The surface this nanobody was modelled to cover is a stretch of helices and adjoining loops, with aromatic and aliphatic side chains set among charged ones. It belongs to the bifunctional DNA-binding transcriptional repressor/NMN adenylyltransferase from Neisseriales, possibly just one domain of it. All structures and binding effects described here were predicted rather than measured.

Target sequence: MRKIAIVGPESSGKTTLAQDLAQRLACPWVAEYVREYFAARADASYDLQDIIEIARGQLAAEHAAPASTDLVCDTNGLVCKIWAEVRFGVCPPELATLWPAANYALHVLVRPDIPWEPDPLRENPTDRDWLFGLYATALDAAGVPWISVGGSRSERVDAVLAALQH

Starting nanobody: EVQLVESGGGLVQPGGSLRLSCAASGSISNIDIMAWYRQAPGKGRELVAGIFGSGRTMYADSVKGRFTISRDNAKNTLYLQMNSLRPEDTAVYYCAFLIRRPGTFDLDRYWGQGTLVTVSS

Predicted starting complex, target first:
Amino acid sequence: MRKIAIVGPESSGKTTLAQDLAQRLACPWVAEYVREYFAARADASYDLQDIIEIARGQLAAEHAAPASTDLVCDTNGLVCKIWAEVRFGVCPPELATLWPAANYALHVLVRPDIPWEPDPLRENPTDRDWLFGLYATALDAAGVPWISVGGSRSERVDAVLAALQH
Amino acid sequence: EVQLVESGGGLVQPGGSLRLSCAASGSISNIDIMAWYRQAPGKGRELVAGIFGSGRTMYADSVKGRFTISRDNAKNTLYLQMNSLRPEDTAVYYCAFLIRRPGTFDLDRYWGQGTLVTVSS
Repeated sequence: MRKIAIVGPESSGKTTLAQDLAQRLACPWVAEYVREYFAARADASYDLQDIIEIARGQLAAEHAAPASTDLVCDTNGLVCKIWAEVRFGVCPPELATLWPAANYALHVLVRPDIPWEPDPLRENPTDRDWLFGLYATALDAAGVPWISVGGSRSERVDAVLAALQH
Repeated sequence: EVQLVESGGGLVQPGGSLRLSCAASGSISNIDIMAWYRQAPGKGRELVAGIFGSGRTMYADSVKGRFTISRDNAKNTLYLQMNSLRPEDTAVYYCAFLIRRPGTFDLDRYWGQGTLVTVSS
């Protein structure tokens, strides 16, 4: 059983990829808990404790999923770590434990929609997006398997499936 | 639909100053990040400066101390004050607004069309 996390800072089709991948792998998927968290609130503002609670809810949703199959996670605690650092300049130790990075077989980082000039020797555009770079840096620091994906829906799914065949 | 229009670019001598503006058309609320990016010829688009909804700012190391990002909420306008300009600052400058999709952490990024800044003697 493998957990695959779909992460990224933007509406870059993460949920669509999670659903498409889960269908191709014939496995369940876990939706973003943050949507449920804010649905019960009149105000979309949040503090650091809200981020911690969202991370707990997201991890709890993963634990409630069937253990007998692969699992696709539409985000995980990494998003909460990044937003705590961006908004408040800190990542408390308790929040760090809510992203057990080694428990995922693969993190899939969805590239932001930034125009890029065609060129066979082009620089990697992800080196130029601060938010994307924060995700990539955190994944590198954690020492876990990850890839970035872009392009069409089918290209994204195919890239993930290819990475999983290793 | 959100449309962003940059202005204030032009030709300036090294050591000079320019002030870029980015005006949004349409009603925009709950902007999480406003930012300036730049793209030099043959290079990728890179972050120059950002300002969070909280008012916290950040800058690329190459522009720290020379550039100042600011916003005017009443005018729905983002600014970039560029001082002590160098030839390596020559680029097309783009503003970007990153607006959080309600009920998620996801951001929708909106781009302007760009304004050219040329720094040469």

Numbering runs sequentially along each chain, not by an antibody scheme. Every trial made substitutions in the running best, initially the starting nanobody, which could not be placed reliably on the target.

Trial 1 combined R56G in CDR2 with L98N and D106P in CDR3, and computed binding went down. Glycine loosens a backbone and proline restricts it, so both loops may have changed shape, but neither design had a dependable binding geometry to check that against.

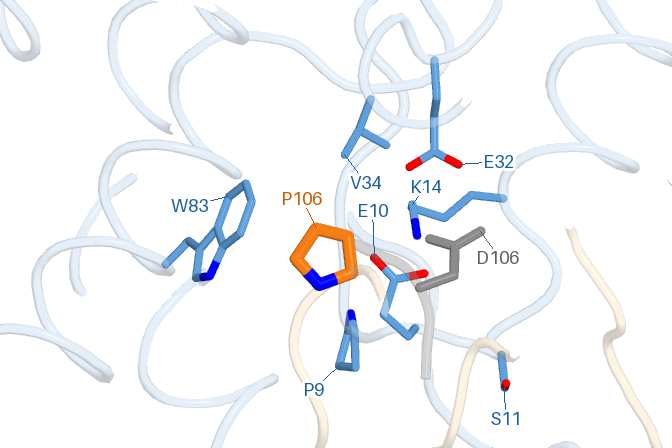
D106P near target Glu10, Lys14, Glu32 and Trp83, with the old side chain gray, the new one orange and target residues blue. In every panel, a dashed line is a polar contact in that particular model; the description keeps to bonds found in a majority of the models.

Trial 2, I33F in CDR1, was disfavored by the calculation. A branched hydrophobic side chain became a larger aromatic one. The placement stayed uncertain, so no particular clash could be blamed.

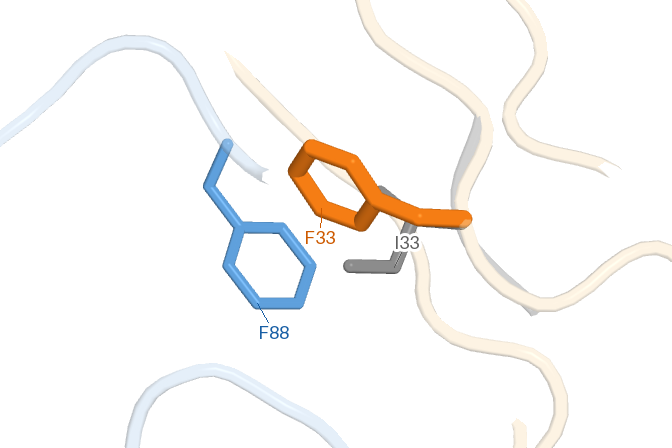
I33F beside target Phe88, with the old binder laid onto the new pose.

Trial 3 made one substitution in each CDR, D32W, M58L and R109Y, and was inferior by the score. Trading two charges for aromatic rings offered more surface to bury, yet no credible interface emerged.

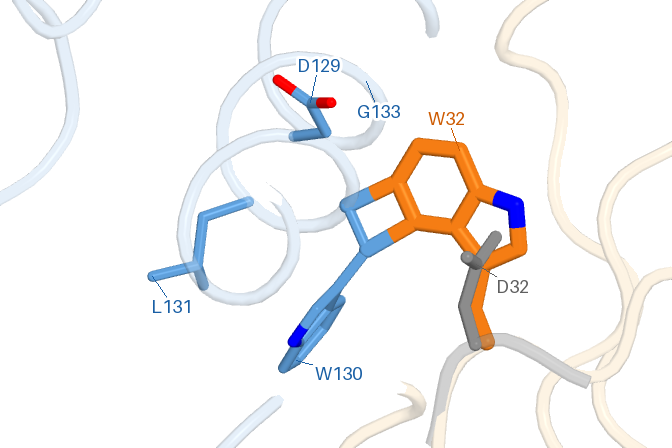
D32W near target Asp129, Trp130 and Leu131, with the old binder superimposed on the new pose.

In trial 4, P102R in CDR3 was expected to reduce affinity. It removed a backbone constraint and added a long, positive side chain. Without trustworthy contacts, those effects could not be separated.

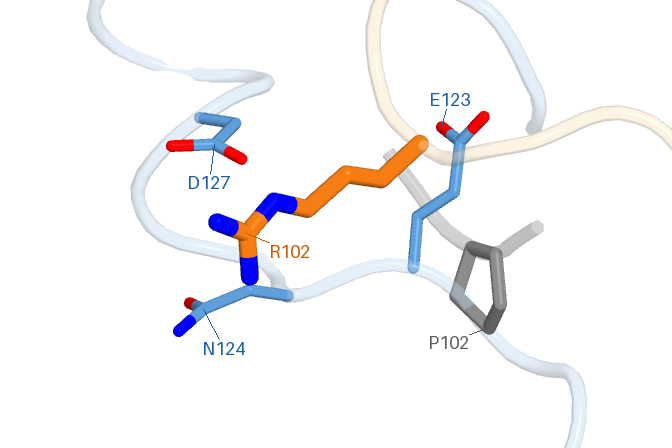
P102R near target Glu123, Asn124 and Asp127, with the old binder overlaid on the new pose.

Trial 5 brought together D32G, L98I and D108N, and computed binding fell. It removed an acidic group from both CDR1 and CDR3 and shifted the branch point of side chain 98, leaving the binding mode unresolved.

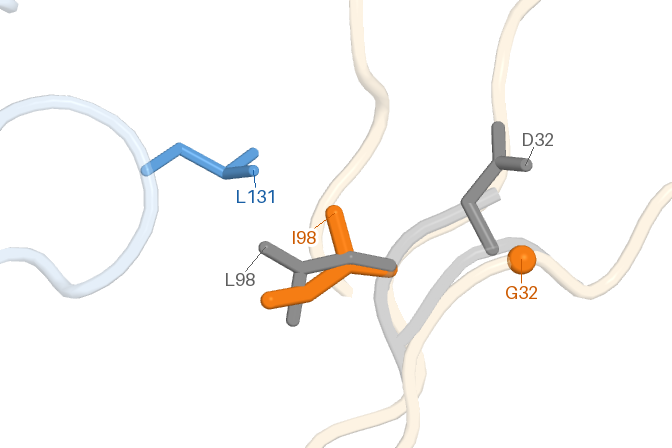
D32G and L98I with target Leu131, the old binder aligned to the new pose.

Trial 6 tested D108Y alone, which the calculation disfavored. A bulky phenol replaced a small carboxylate late in CDR3, and the model was too uncertain to say why that hurt.

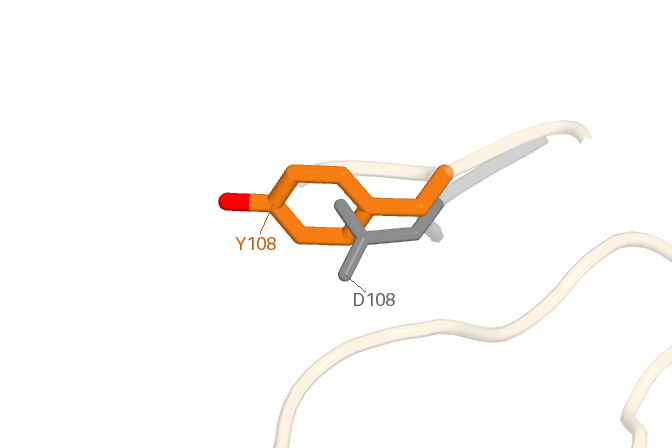
D108Y with the old binder laid onto the new pose and no target residue close enough to draw.

Trial 7, with D32Q and I33T in CDR1 and D108W in CDR3, was inferior by the score. Every replacement of binder Asp32 or Asp108 had now been part of a losing design, although only D108Y had been isolated. No reliable contacts explained the pattern.

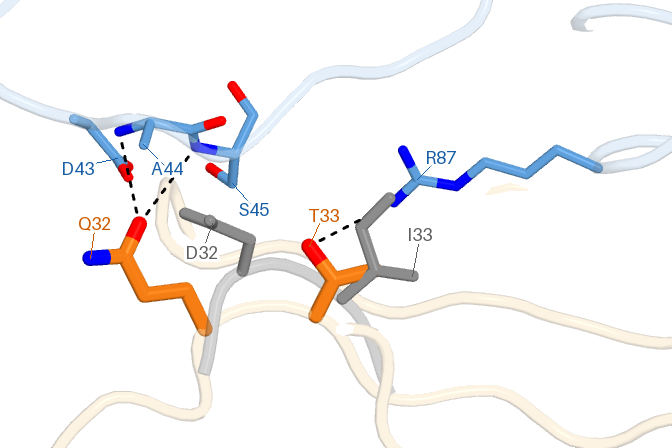
D32Q and I33T near target Asp43, Ala44 and Arg87, with the old binder superimposed on the new pose.

Trial 8 introduced R56P in CDR2 with F105L and L107F in CDR3, and computed binding was essentially unchanged. Both CDR3 positions stayed hydrophobic, which may have made the exchange tolerable, though opposing effects could also have cancelled. The placement remained doubtful and the substitutions were not kept.

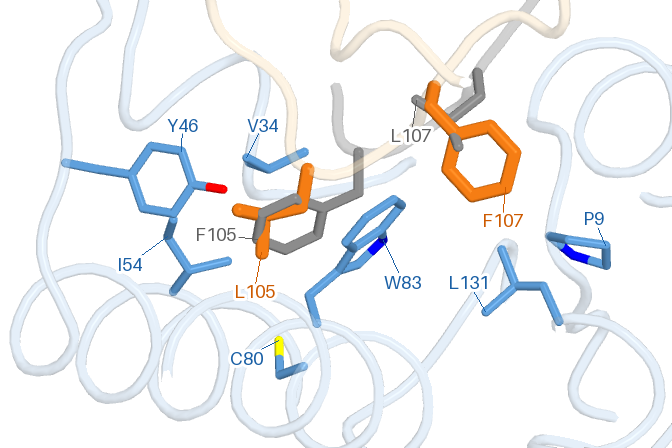
F105L and L107F among target Pro9, Val34, Trp83 and Leu131.

Trial 9 combined S54T in CDR2 with L98G and D106S in CDR3 and was expected to reduce affinity. Like trial 1, it stripped both a hydrophobic side chain and a negative charge from CDR3. Either could have mattered, but there was no settled interface to inspect.

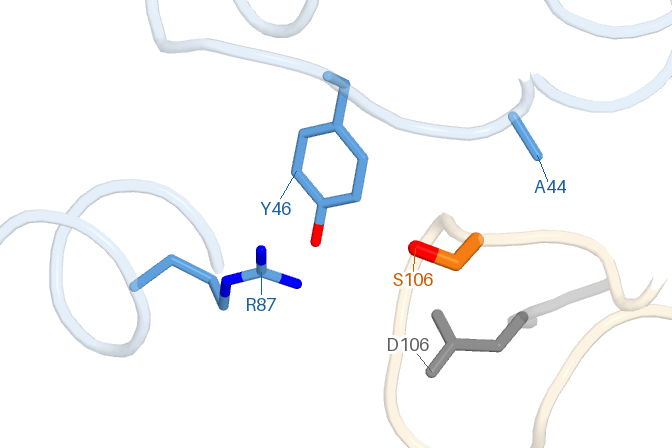
D106S near target Ala44, Tyr46 and Arg87, with the old binder overlaid on the new pose.

With R100K in trial 10, computed binding went down. The positive charge at this CDR3 position survived, suggesting that arginine's reach or flat guanidinium group mattered. That inference rested on chemistry alone, since the geometry was still uncertain. The starting nanobody remained the running best.

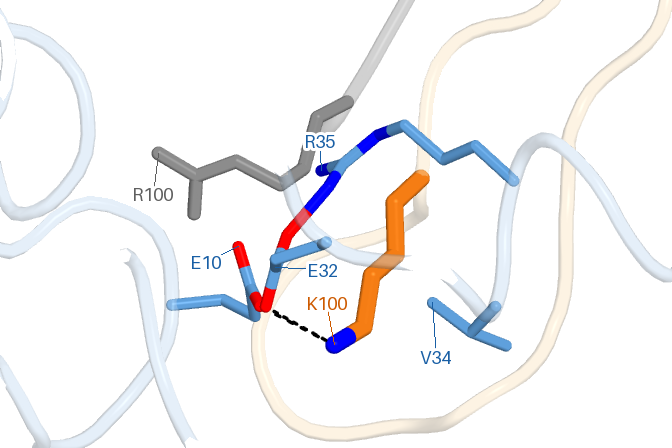
R100K near target Glu10, Glu32, Val34 and Arg35, the old binder aligned to the new pose.

Trial 11 made R109V at the end of CDR3, which was favored by the calculation and became the running best. The nanobody now had a credible position on the target, but its Val109 made no consistent contact there. The benefit may have been indirect, perhaps through the conformation of CDR3, as the contacts did not account for it.

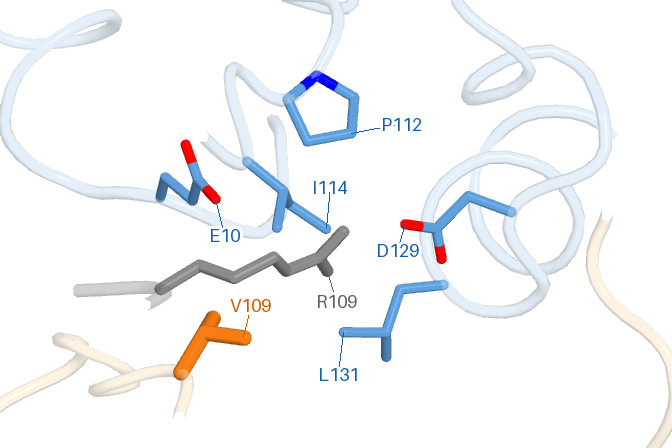
R109V with target Pro112, Ile114, Asp129 and Leu131.

Trial 12 placed G50F, R56L and M58F in CDR2, and computed binding dropped sharply. In the running best, binder Gly50 had grazed target Trp130 and binder Met58 had rested against the same ring, while binder Arg56 had no regular partner. After the substitutions, the complex could no longer be modelled with confidence.

Two new phenyl rings may have crowded target Trp130, especially where glycine had left room by having no side chain. None of the substitutions was tested alone, however, and all three were discarded.

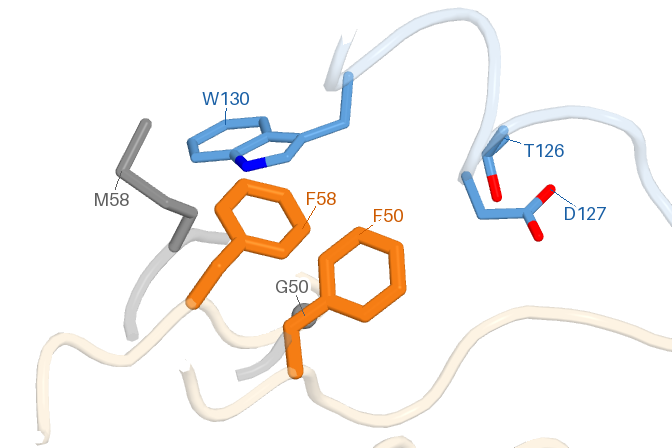
G50F and M58F beside target Thr126, Asp127 and Trp130.

Trial 13 combined F52L and G53H in CDR2 with F105H in CDR3. It was expected to enhance affinity greatly and became the running best. Binder Phe52 had lain against target Val86, Trp130 and Leu134, and the smaller leucine kept the first two. Binder Gly53 had only brushed target Val86 and Arg87, whereas histidine packed against Arg87 and hydrogen-bonded to its backbone.

Binder Phe105 had occupied a largely hydrophobic site formed by target Glu32, Val34, Ile54, Thr75, Val79, Cys80 and Trp83. Histidine retained Glu32, Val34, Val79 and Trp83, and its smaller, polar ring plausibly suited a site bordered by a carboxylate. Elsewhere, the backbone of binder Ile31 gained a hydrogen bond to target Arg87, binder Ser54 lost its backbone bond to that residue, and binder Asp32 settled against target Val86. The new His53 interactions were an attractive explanation, but the gain belonged to the three substitutions together.

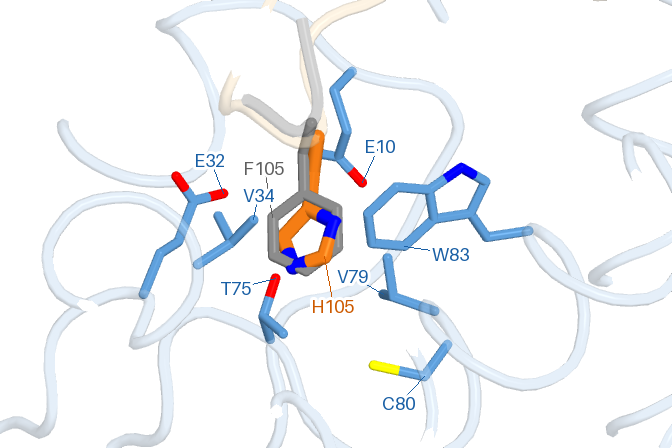
F105H among target Glu32, Val34, Thr75, Val79, Cys80 and Trp83.

Trial 14 made T57K and M58Y in CDR2 along with the reversion V109R, and the result was superior by the score. Binder Thr57 had made no lasting contact, and lysine only just reached target Trp130. Binder Tyr58 kept methionine's contact with target Trp130, added packing against Thr126 and hydrogen-bonded to Asp127. A ring carrying a hydroxyl suits such a boundary between aromatic and acidic surface, and its acceptance here argued against blaming trial 12 simply on an aromatic residue at 58.

Unlike valine, the restored binder Arg109 lay against target Ile114 and formed a salt bridge with Asp129. Removing this arginine had helped earlier, so its value probably depended on the surrounding design, though the other substitutions could have masked a cost. Binder Tyr37 also gained a hydrogen bond to target Asp129, and binder Leu47 and Leu52 reached target Thr126 and Leu134, respectively. In CDR1, Ile31 lost its bond to target Arg87 and Ile33 left target Trp130. All three substitutions were carried forward.

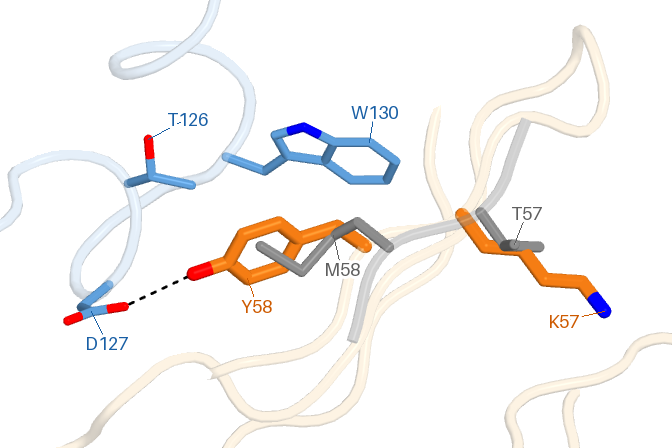
M58Y and T57K beside target Thr126, Asp127 and Trp130.

Trial 15 introduced I31T in CDR1 with P102A and L107Y in CDR3, and computed binding went up. Binder Leu107 had made only glancing contact with target Pro9 and Leu131, while tyrosine packed properly against Leu131, its broad ring presumably covering that side chain better. Binder Ala102 skimmed target Ala44 just as proline had, and binder Thr31 gave up isoleucine's faint contact with target Arg87.

Other positions adjusted too. Binder Ile33 came to rest on target Val86 and Trp130, and binder Ser54 hydrogen-bonded to the backbone of target Glu85. Binder Asp32 lost its packing on target Val86, and binder Tyr37 its bond to target Asp129. Better hydrophobic packing may have outweighed those losses, although no single substitution could be credited. The set was kept.

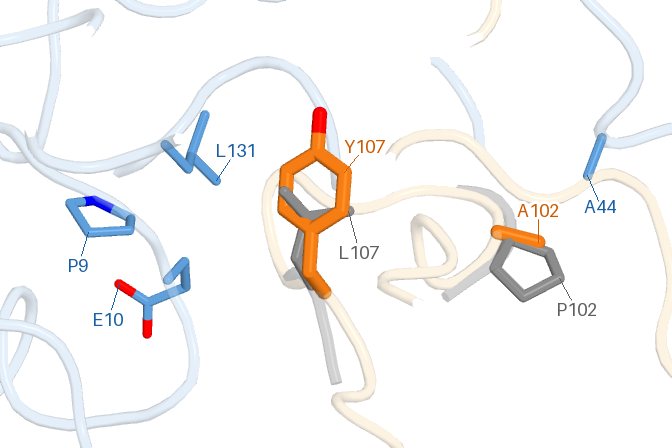
L107Y and P102A with target Pro9, Glu10, Ala44 and Leu131.

That design was the overall best, with a confidently modelled interface and far better computed binding than the start. It carried I31T, F52L, G53H, T57K, M58Y, P102A, F105H and L107Y, with position 109 back at arginine.

Final nanobody: EVQLVESGGGLVQPGGSLRLSCAASGSISNTDIMAWYRQAPGKGRELVAGILHSGRKYYADSVKGRFTISRDNAKNTLYLQMNSLRPEDTAVYYCAFLIRRAGTHDYDRYWGQGTLVTVSS

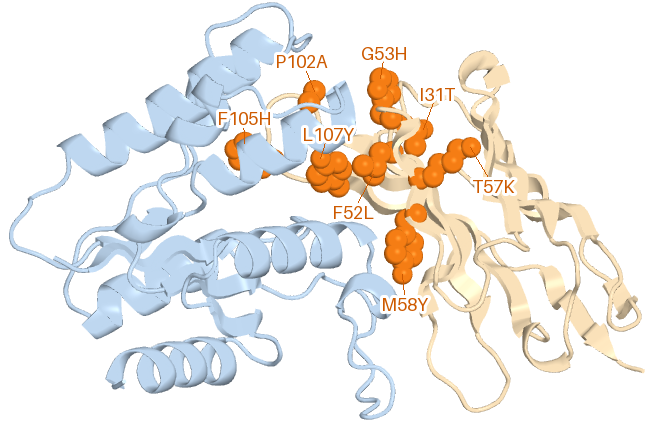
The whole final complex, with the target pale blue, the binder pale orange and side chains that differ from the start as orange spheres.

The predictions favored a binder that covered the target's helical Val86, Trp130 and Leu131 with well-fitted hydrophobic groups. These were aliphatic side chains at binder positions 33, 47, 52 and 98, and tyrosines at 58 and 107. Target Trp83 was met by binder His105 and Arg100, where a compact polar ring and arginine rather than lysine were the best-supported choices.

Around that core, the favored design supplied polar partners. Binder His53 and Ser54 hydrogen-bonded to the target backbone from Glu85 to Arg87, while binder Asp32, Asp106 and Arg109 formed salt bridges with target Arg87, Arg35 and Asp129, respectively. The framework contributed hydrogen bonds through Tyr37 and the backbones of Gly44, Arg45 and Leu47.

The calculation disfavored I33F, R100K, P102R and D108Y individually, as well as every combination that replaced binder Asp32, Leu98 or Asp106, though all were tested before the nanobody had a reliable placement. Its strongest warning was against the bulky, hydrophobic CDR2 combination of G50F, R56L and M58F. Next to target Trp130, the predictions favored keeping glycine at binder position 50, with leucine at 52 and tyrosine at 58.